# Designing a nanobody against ArsR

The target was the regulatory protein ArsR from Candidatus Moranbacteria.

Target sequence: MIDLCNFLKIISDKNRLKIICLLGNESLCVCKIFKSLNLSQKLTSHHLGQLKKAGILERKKRGSFAYYNLNKKILKEKSKLLNQLTR

Starting nanobody, numbered sequentially: QVQLQESGGGLVQAGGSLRLSCAVSGSLSSIKAVGWYRQAPGKQREFVASIYSRGRRIYRDSVKGRFTISRDNAKNTVYLQMNSLKPEDTAVYYCNAERRRGYGYFDIEHYWGQGTQVTVSS

The predicted pose of the binder on its target:
């Protein structure tokens, strides 16, 4: 339950939640992420880093581009924990 | 191996509309996304909109509700319908394609068109 609490704290930030929603099922480069959310590149990279450290995102670097996608396994795991709260 | 040809730019008054076209040819089977970037004088090229092969559409925040990206698969053409144009939309608009290379799942090549000028007068 402490692990679920930490997950909820991380995703409660408005910008981090927007990043999660934006990514959906796609792998997006950082350039598309920060422009779509109207955030600075520095602030966006900060949030992406925090989400990656928490295991919520995966990062892949190809040439000069960094791509991010959701870690579906982790999100599925946390969804199961949330469902247990109401059973 | 991918060629992009933009068209549809021009001069328009503020509040007006333009439709940009990007004809895509060459090795089309691995194209993941086609989209638009723009570059105003003295500024870096910046993202405008993309449509992904799975149908997802992504827009920069400042054009949401005004611009619509779409694709005609029969013509291999991607369109950017630009409505309610503002002087700050003035830029050279570049079509971009993201193509997955055959050896790496994450190897992405970027292809660029020559650009089409959009000028929005006040």
């Amino acid at each position: 339950m402490i692990d679920l609490c930490n997950f909820l704290k991380i995703i409660s930030d408005k910008n981090r939640l927007k990043i999660i929603c934006l990514l959906g099922n796609e792998s997006l480069c950082v350039c598309k992420i920060f422009k779509s959310l109207n955030l600075s590149q520095k602030l966006t990279s900060h949030h992406l880093g925090q989400l990656k450290k928490a295991g919520i995102l995966e990062r892949k670097k190809r040439g000069s581009f960094a791509y991010y996608n959701l870690n579906k396994k982790i999100l599925k795991e946390k969804s199961k924990l949330l469902n247990q709260l109401t059973r | 191996q991918v060629q992009l040809q933009e068209s549809g730019g021009g001069l328009v008054q503020a509040g007006g509309s333009l439709r940009l076209s990007c004809a895509v040819s060459g090795s089309l089977s691995s194209i993941k996304a086609v989209g638009w970037y723009r570059q105003a004088p003295g500024k870096q090229r910046e993202f405008v909109a993309s449509i992904y092969s799975r149908g997802r559409r992504i827009y920069r925040d400042s054009v949401k509700g005004r611009f619509t990206i779409s694709r005609d698969n029969a013509k291999n053409t991607v369109y950017l319908q630009m409505n309610s144009l503002k002087p700050e939309d003035t830029a050279v608009y570049y079509c971009n394609a993201e193509r997955r290379r055959g050896y790496g799942y994450f190897d992405i090549e970027h292809y660029w068109g020559q650009g089409t000028q959009v000028t929005v007068s006040s």

All structures and binding changes here were predicted by computer, not measured in the lab.

## Round 1: Arg101Ile, Gly104Asn and Phe106Leu

The predicted effect of Arg101Ile, Gly104Asn and Phe106Leu on binding was favorable, and this CDR3 variant became the parent sequence. The starting nanobody could not be placed reliably on the target. Now Leu106 rested against target Lys60, Ile101 grazed target Arg62, and Asn104 had no consistent partner. No single mutation could be credited.

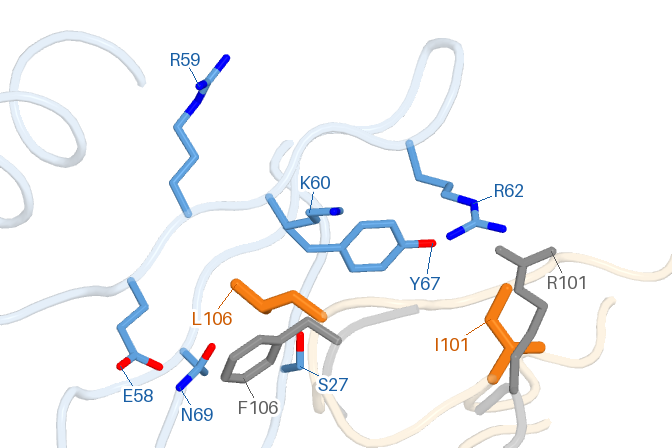
Phe106Leu and Arg101Ile, with old side chains (gray) overlaid on the new pose (new side chains orange) near target Lys60 and Arg62 (blue). Each close-up shows one of several predicted models, with close polar atoms joined by dashes; some don't hold up in repeat predictions, and the text doesn't count them.

## Round 2: Ile108Asp

The Ile108Asp change seemed to hurt predicted binding and was dropped. In CDR3, Ile108 had leaned on target Tyr67, whereas aspartate left the binding mode uncertain. A small, charged side chain was probably a poor partner for that aromatic ring.

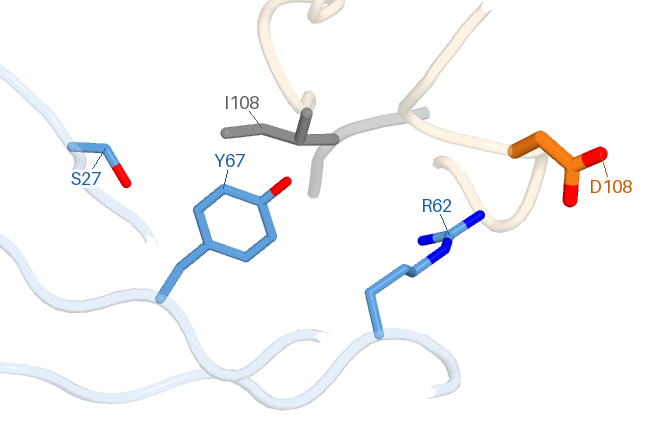
Ile108Asp overlaid on the parent pose, near target Arg62 and Tyr67.

## Round 3: Ile58Ser, Glu98Tyr and Asp107Trp

Our calculations indicated that Ile58Ser, Glu98Tyr and Asp107Trp strongly disfavored complex formation, so the parent sequence stayed. Ile58 in CDR2 had nestled against target Leu22 and Leu28. In CDR3, Glu98 had formed a salt bridge with target Lys32, and Asp107 with target Lys60 and Arg62. No convincing complex emerged, plausibly because hydrophobic packing and charge pairing were removed together.

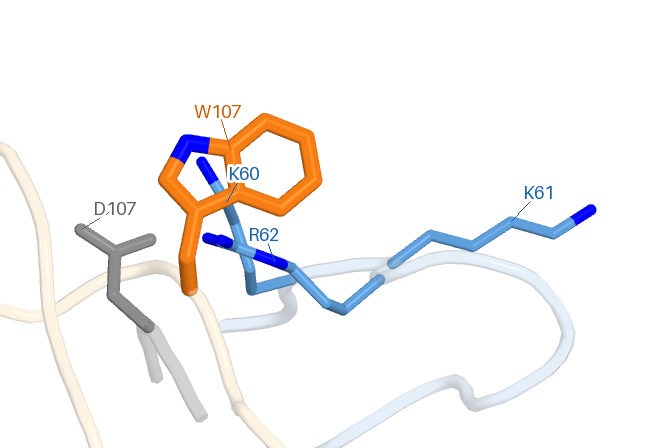
Asp107Trp overlaid on the parent pose, near target Lys60, Lys61 and Arg62.

## Round 4: Tyr105Leu

Predicted affinity following Tyr105Leu turned out higher, and the mutation was kept. This CDR3 tyrosine had only brushed target Ser27, and leucine lightly touched both Asn25 and Ser27 in the same target loop. Such faint contacts did not explain the gain.

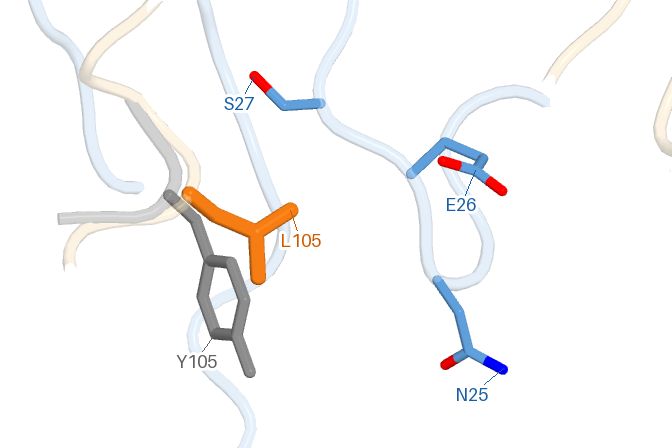
Tyr105Leu beside target Asn25, Glu26 and Ser27.

## Round 5: His110Asn

His110Asn appeared to improve modelled binding greatly and joined the parent sequence. Both residues at this CDR3 position lay against target Phe65 and hydrogen-bonded to target Tyr67. In the nanobody framework, Tyr37 gained contact with target Phe65, while Lys64 lost its hydrogen bond to the backbone of target Ser36. The smaller amide may have fitted the aromatic patch better, though the contacts hardly accounted for so large a gain.

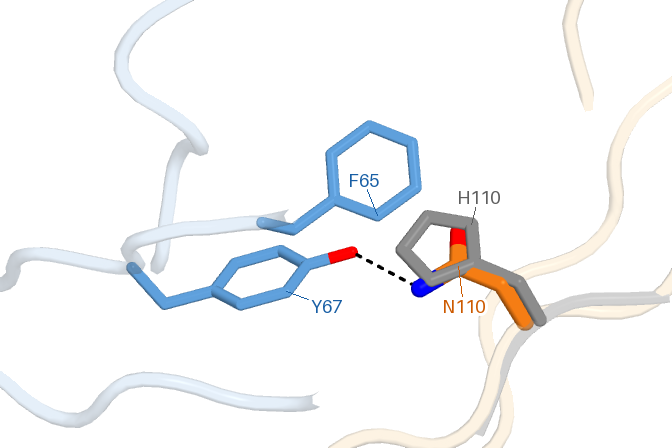
His110Asn beside target Phe65 and Tyr67.

## Round 6: Glu98Val

The computed effect of Glu98Val on binding was severely detrimental, and glutamate stayed. Glu98 had paired with target Lys32 while touching and hydrogen-bonding to target Tyr67, linking a helix and a strand. Valine offered neither charge nor a side-chain hydrogen bond, which likely explained why no dependable pose was found.

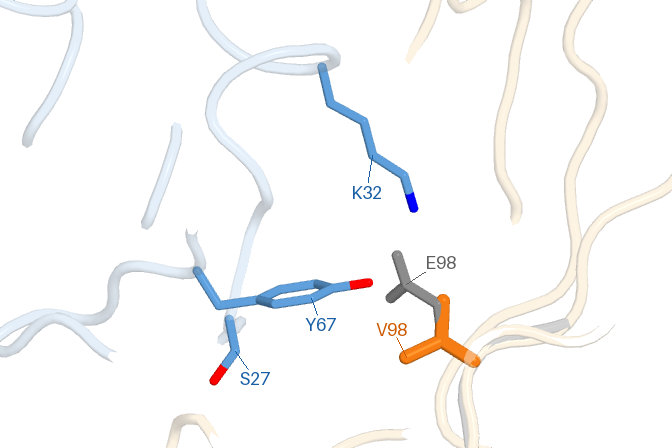
Glu98Val overlaid on the parent pose, near target Lys32 and Tyr67.

## Round 7: Ile58Glu

The Ile58Glu change seemed to hurt badly in the prediction and was discarded. Isoleucine had covered target Leu22 and Leu28, but with glutamate the nanobody's placement became unclear. Burying a carboxylate against leucines probably cost hydration without supplying a compensating charge.

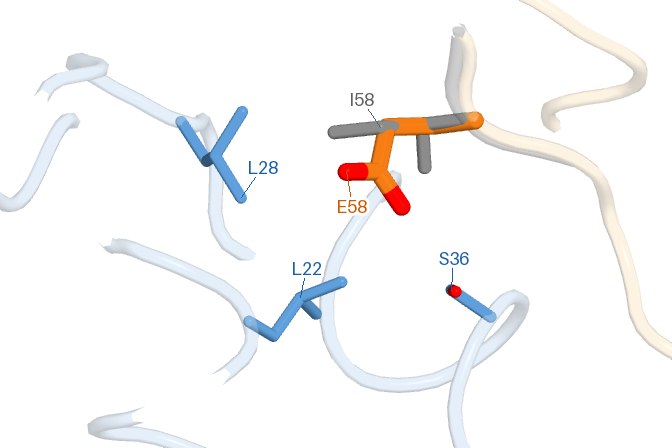
Ile58Glu overlaid on the parent pose, near target Leu22, Leu28 and Ser36.

## Round 8: Tyr52Arg and Leu106Phe

Our calculations indicated that Tyr52Arg with Leu106Phe strongly disfavored complex formation, and neither was kept. Tyr52 in CDR2 had lain against target Glu26 and Leu28 and hydrogen-bonded to target Lys32. Leu106 had settled across the target strands bearing Glu58 to Lys60 and Tyr67 to Asn69. The variant gave no trustworthy pose. Arginine may have repelled target Lys32, or the rigid phenyl ring may have fitted the strands poorly.

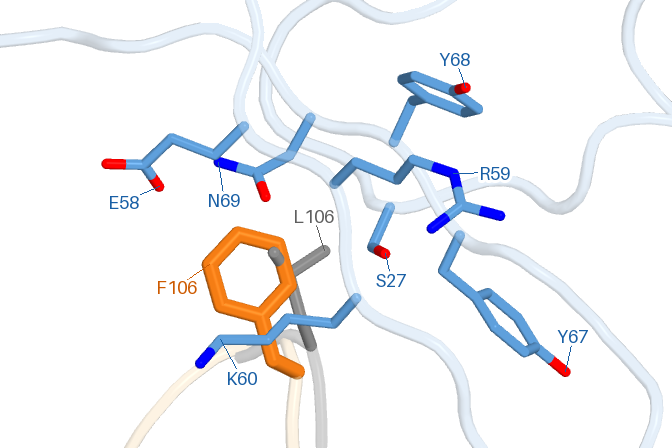
Leu106Phe beside target Glu58 to Lys60 and Tyr67 to Asn69.

## Round 9: Lys32Val and Leu105His

Predicted affinity following the nanobody mutations Lys32Val and Leu105His turned out higher, and both were carried forward. Position 32 in CDR1 had no lasting target contact before or after. Position 105 kept a hydrogen bond to target Ser27 through its backbone. Elsewhere, nanobody Lys64 regained its bond to target Ser36 and Ile101 settled onto target Arg62, while Tyr37 left target Phe65. The benefit may have been indirect and could not be assigned to either mutation.

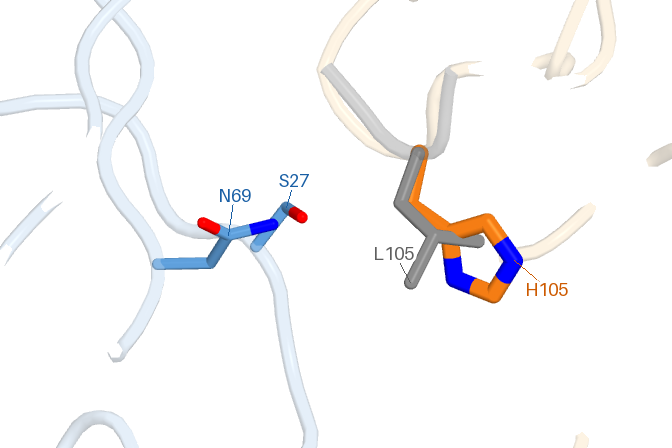
Leu105His near target Ser27 and Asn69.

## Round 10: Arg56Phe and Asn104Ser

Arg56Phe with Asn104Ser appeared to impair modelled binding severely, leaving the parent sequence unchanged. Arg56 in CDR2 had pressed against target Leu22 and hydrogen-bonded to the backbone of target Cys21, Leu22 and Leu23, at the end of a helix. Asn104 had merely skimmed target Lys60. The variant could not be placed with confidence, and losing the arginine's bonds was the likelier cause.

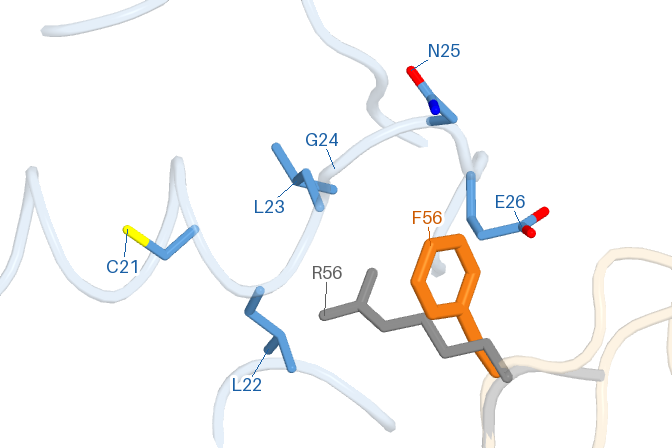
Arg56Phe overlaid on the parent pose, near target Cys21, Leu22 and Leu23.

## Round 11: Tyr59His, Leu106Phe and Asn110Asp

The predicted effect of Tyr59His, Leu106Phe and Asn110Asp was highly detrimental, and all were dropped. Tyr59 in CDR2 had bonded to target Ser36 through its backbone, which histidine could in principle also do. Leu106 had spanned the target strands, and Asn110 had engaged target Phe65 and Tyr67. With no reliable complex to inspect, the bulkier ring at 106 and the new charge at 110 were both plausible culprits.

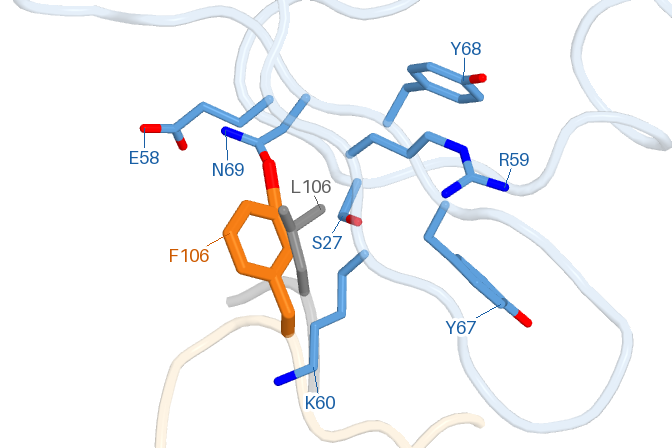
Leu106Phe near target Lys60, Tyr67 and Asn69.

## Round 12: Ile58Ser, Tyr59Asn and Glu109Arg

The Ile58Ser, Tyr59Asn and Glu109Arg changes seemed to hurt predicted binding greatly and were not retained. Tyr59 had used its backbone to reach target Ser36, and Glu109 in CDR3 had only grazed target Arg62. The binding mode became uncertain, perhaps because small, polar serine could not replace Ile58 against target Leu22 and Leu28.

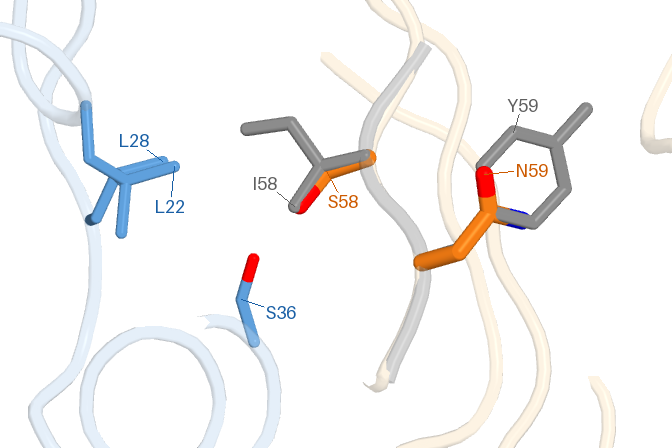
Ile58Ser and Tyr59Asn overlaid on the parent pose, near target Leu22, Leu28 and Ser36.

## Round 13: Ser50Asp, Tyr52Arg and Leu106Ile

Our calculations indicated that Ser50Asp, Tyr52Arg and Leu106Ile disfavored complex formation, so the parent sequence stood. In CDR2, Asp50 replaced serine's hydrogen bond to target Lys32 with a salt bridge. Arg52 paired with target Glu26 and bonded to the backbone of target Ser27, but gave up target Leu28 and sat near the like charge of target Lys32.

Of leucine's strand contacts, Ile106 kept only target Lys60. Nanobody Ile58, Ile101 and His105 also lost their interactions with target Leu22, Arg62 and Ser27, respectively. The new salt bridges apparently could not offset the repulsion and lost packing.

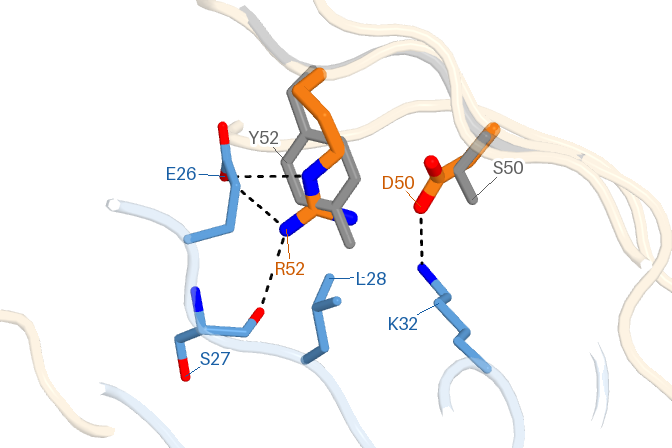
Tyr52Arg and Ser50Asp beside target Glu26, Ser27, Leu28 and Lys32.

## Round 14: Tyr52His, Arg54Asn and Ile108Val

Computed affinity following Tyr52His, Arg54Asn and Ile108Val turned out far lower, and none was kept. Tyr52 had contacted target Glu26, Leu28 and Lys32, and Arg54 in CDR2 had hydrogen-bonded to the backbone of target Asn25. Ile108 had rested on target Tyr67 while its backbone bonded to target Arg62. Every replacement was smaller, so lost reach may explain why no clear pose emerged.

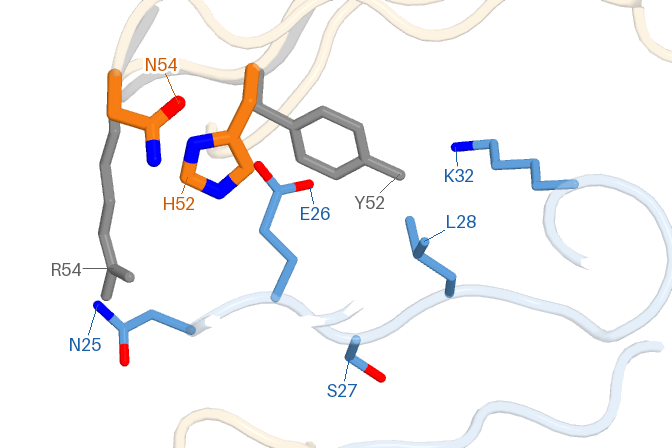
Tyr52His and Arg54Asn near target Asn25, Glu26, Leu28 and Lys32.

## Round 15: Ile101Thr, Asp107Pro and Glu109Leu

Ile101Thr, Asp107Pro and Glu109Leu appeared to impair predicted binding sharply and were discarded. Thr101 lost isoleucine's contact with target Arg62. Pro107 and Leu109 both leaned on that arginine, but the salt bridge from Asp107 to target Lys60 was gone. So were the hydrogen bonds from Glu98 to target Tyr67 and from His105 to target Ser27, along with framework Glu46's packing against target Lys35. Proline restricts the backbone and may have distorted CDR3.

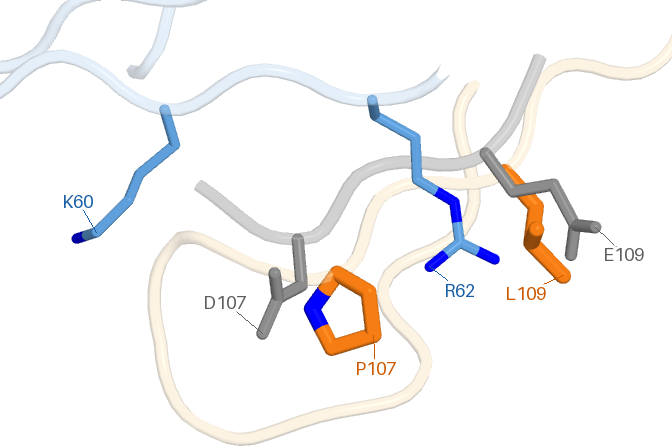
Asp107Pro and Glu109Leu beside target Lys60 and Arg62.

## Round 16: Arg56Trp

The modelled effect of Arg56Trp on binding was strongly detrimental, and arginine stayed. No credible complex was predicted. Tryptophan was large but neutral, and probably could not reproduce arginine's hydrogen bonds to the backbone of target Cys21 to Leu23.

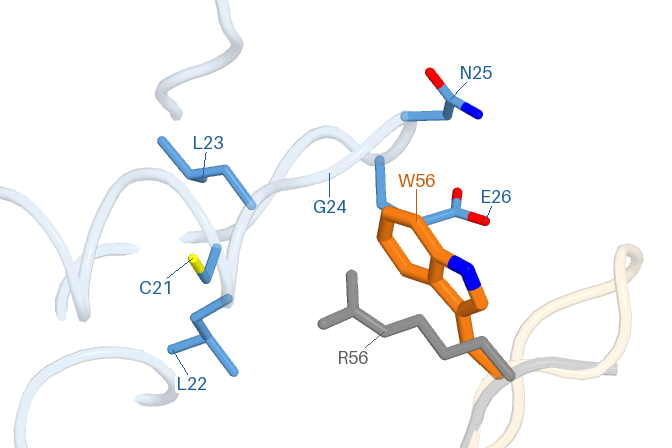
Arg56Trp overlaid on the parent pose, near target Cys21 to Glu26.

## Round 17: Arg56Val

The Arg56Val change seemed to hurt computed binding severely and was dropped. Valine's side chain could not hydrogen-bond to the target helix, and the pose was unresolved. With both small and large hydrophobic replacements faring poorly, arginine's reach, charge and hydrogen-bond donors were probably what mattered.

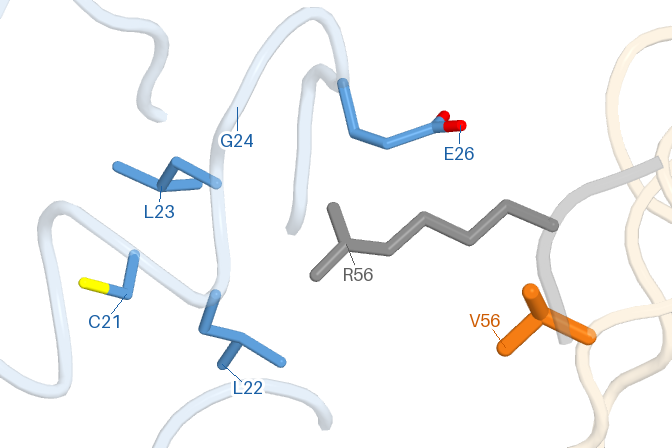
Arg56Val near target Cys21, Leu22 and Leu23.

## Round 18: Ile58Val

Our calculations indicated that Ile58Val was roughly neutral toward complex formation, and the parent sequence kept isoleucine. Packing against target Leu22 and Leu28 gave way to glancing contacts with target Leu22 and Ser36. Set beside the glutamate result, this suggested that staying nonpolar mattered more here than exact size.

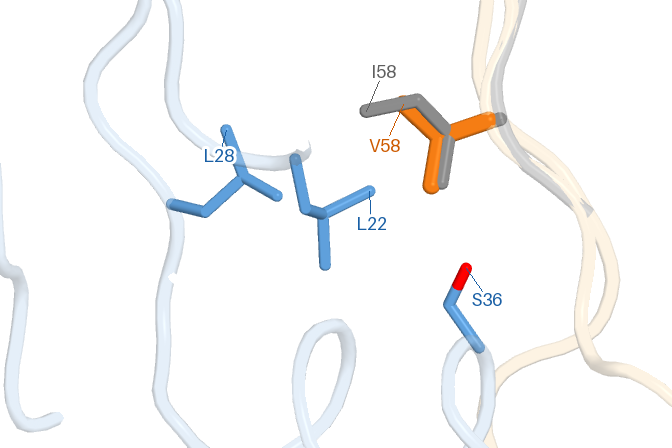
Ile58Val beside target Leu22, Leu28 and Ser36.

## What this target wants from a binder

The best design came from round 9. It carried Lys32Val, Arg101Ile, Gly104Asn, Tyr105His, Phe106Leu and His110Asn, and was predicted to bind far better than the start, with a confidently modelled interface.

Final sequence: QVQLQESGGGLVQAGGSLRLSCAVSGSLSSIVAVGWYRQAPGKQREFVASIYSRGRRIYRDSVKGRFTISRDNAKNTVYLQMNSLKPEDTAVYYCNAERRIGYNHLDIENYWGQGTQVTVSS

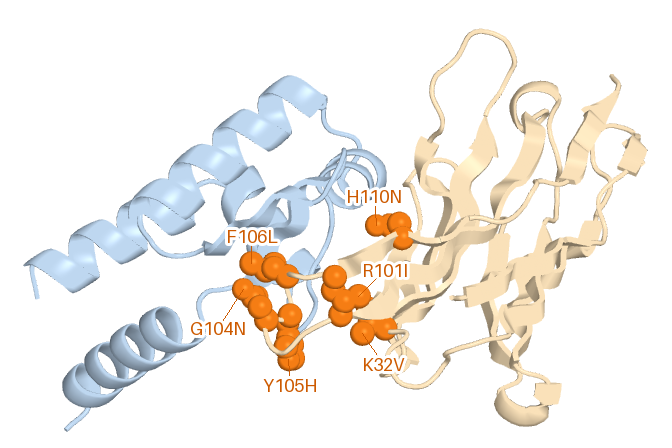
The final complex, with the target pale blue, the nanobody pale orange and side chains that differ from the start as orange spheres.

In CDR2, the predictions favored arginine at 56 to bond with the end of the target helix, an aliphatic residue at 58 near target Leu22, and probably tyrosine at 52. In CDR3, they favored glutamate at 98 between target Lys32 and Tyr67, isoleucine at 108 on target Tyr67, and asparagine at 110 beside target Phe65. Leucine at 106 across the target strands and aspartate at 107 against target Lys60 also looked valuable, though, like Tyr52, neither was changed alone. Framework Glu46, Phe47 and Trp112 added contacts with the target's Lys32, Lys35 and Phe65 but went untested.

The predictions argued against acidic residues at nanobody positions 58 and 108, hydrophobic replacements at 56 and 98, and trading close packing for extra salt bridges.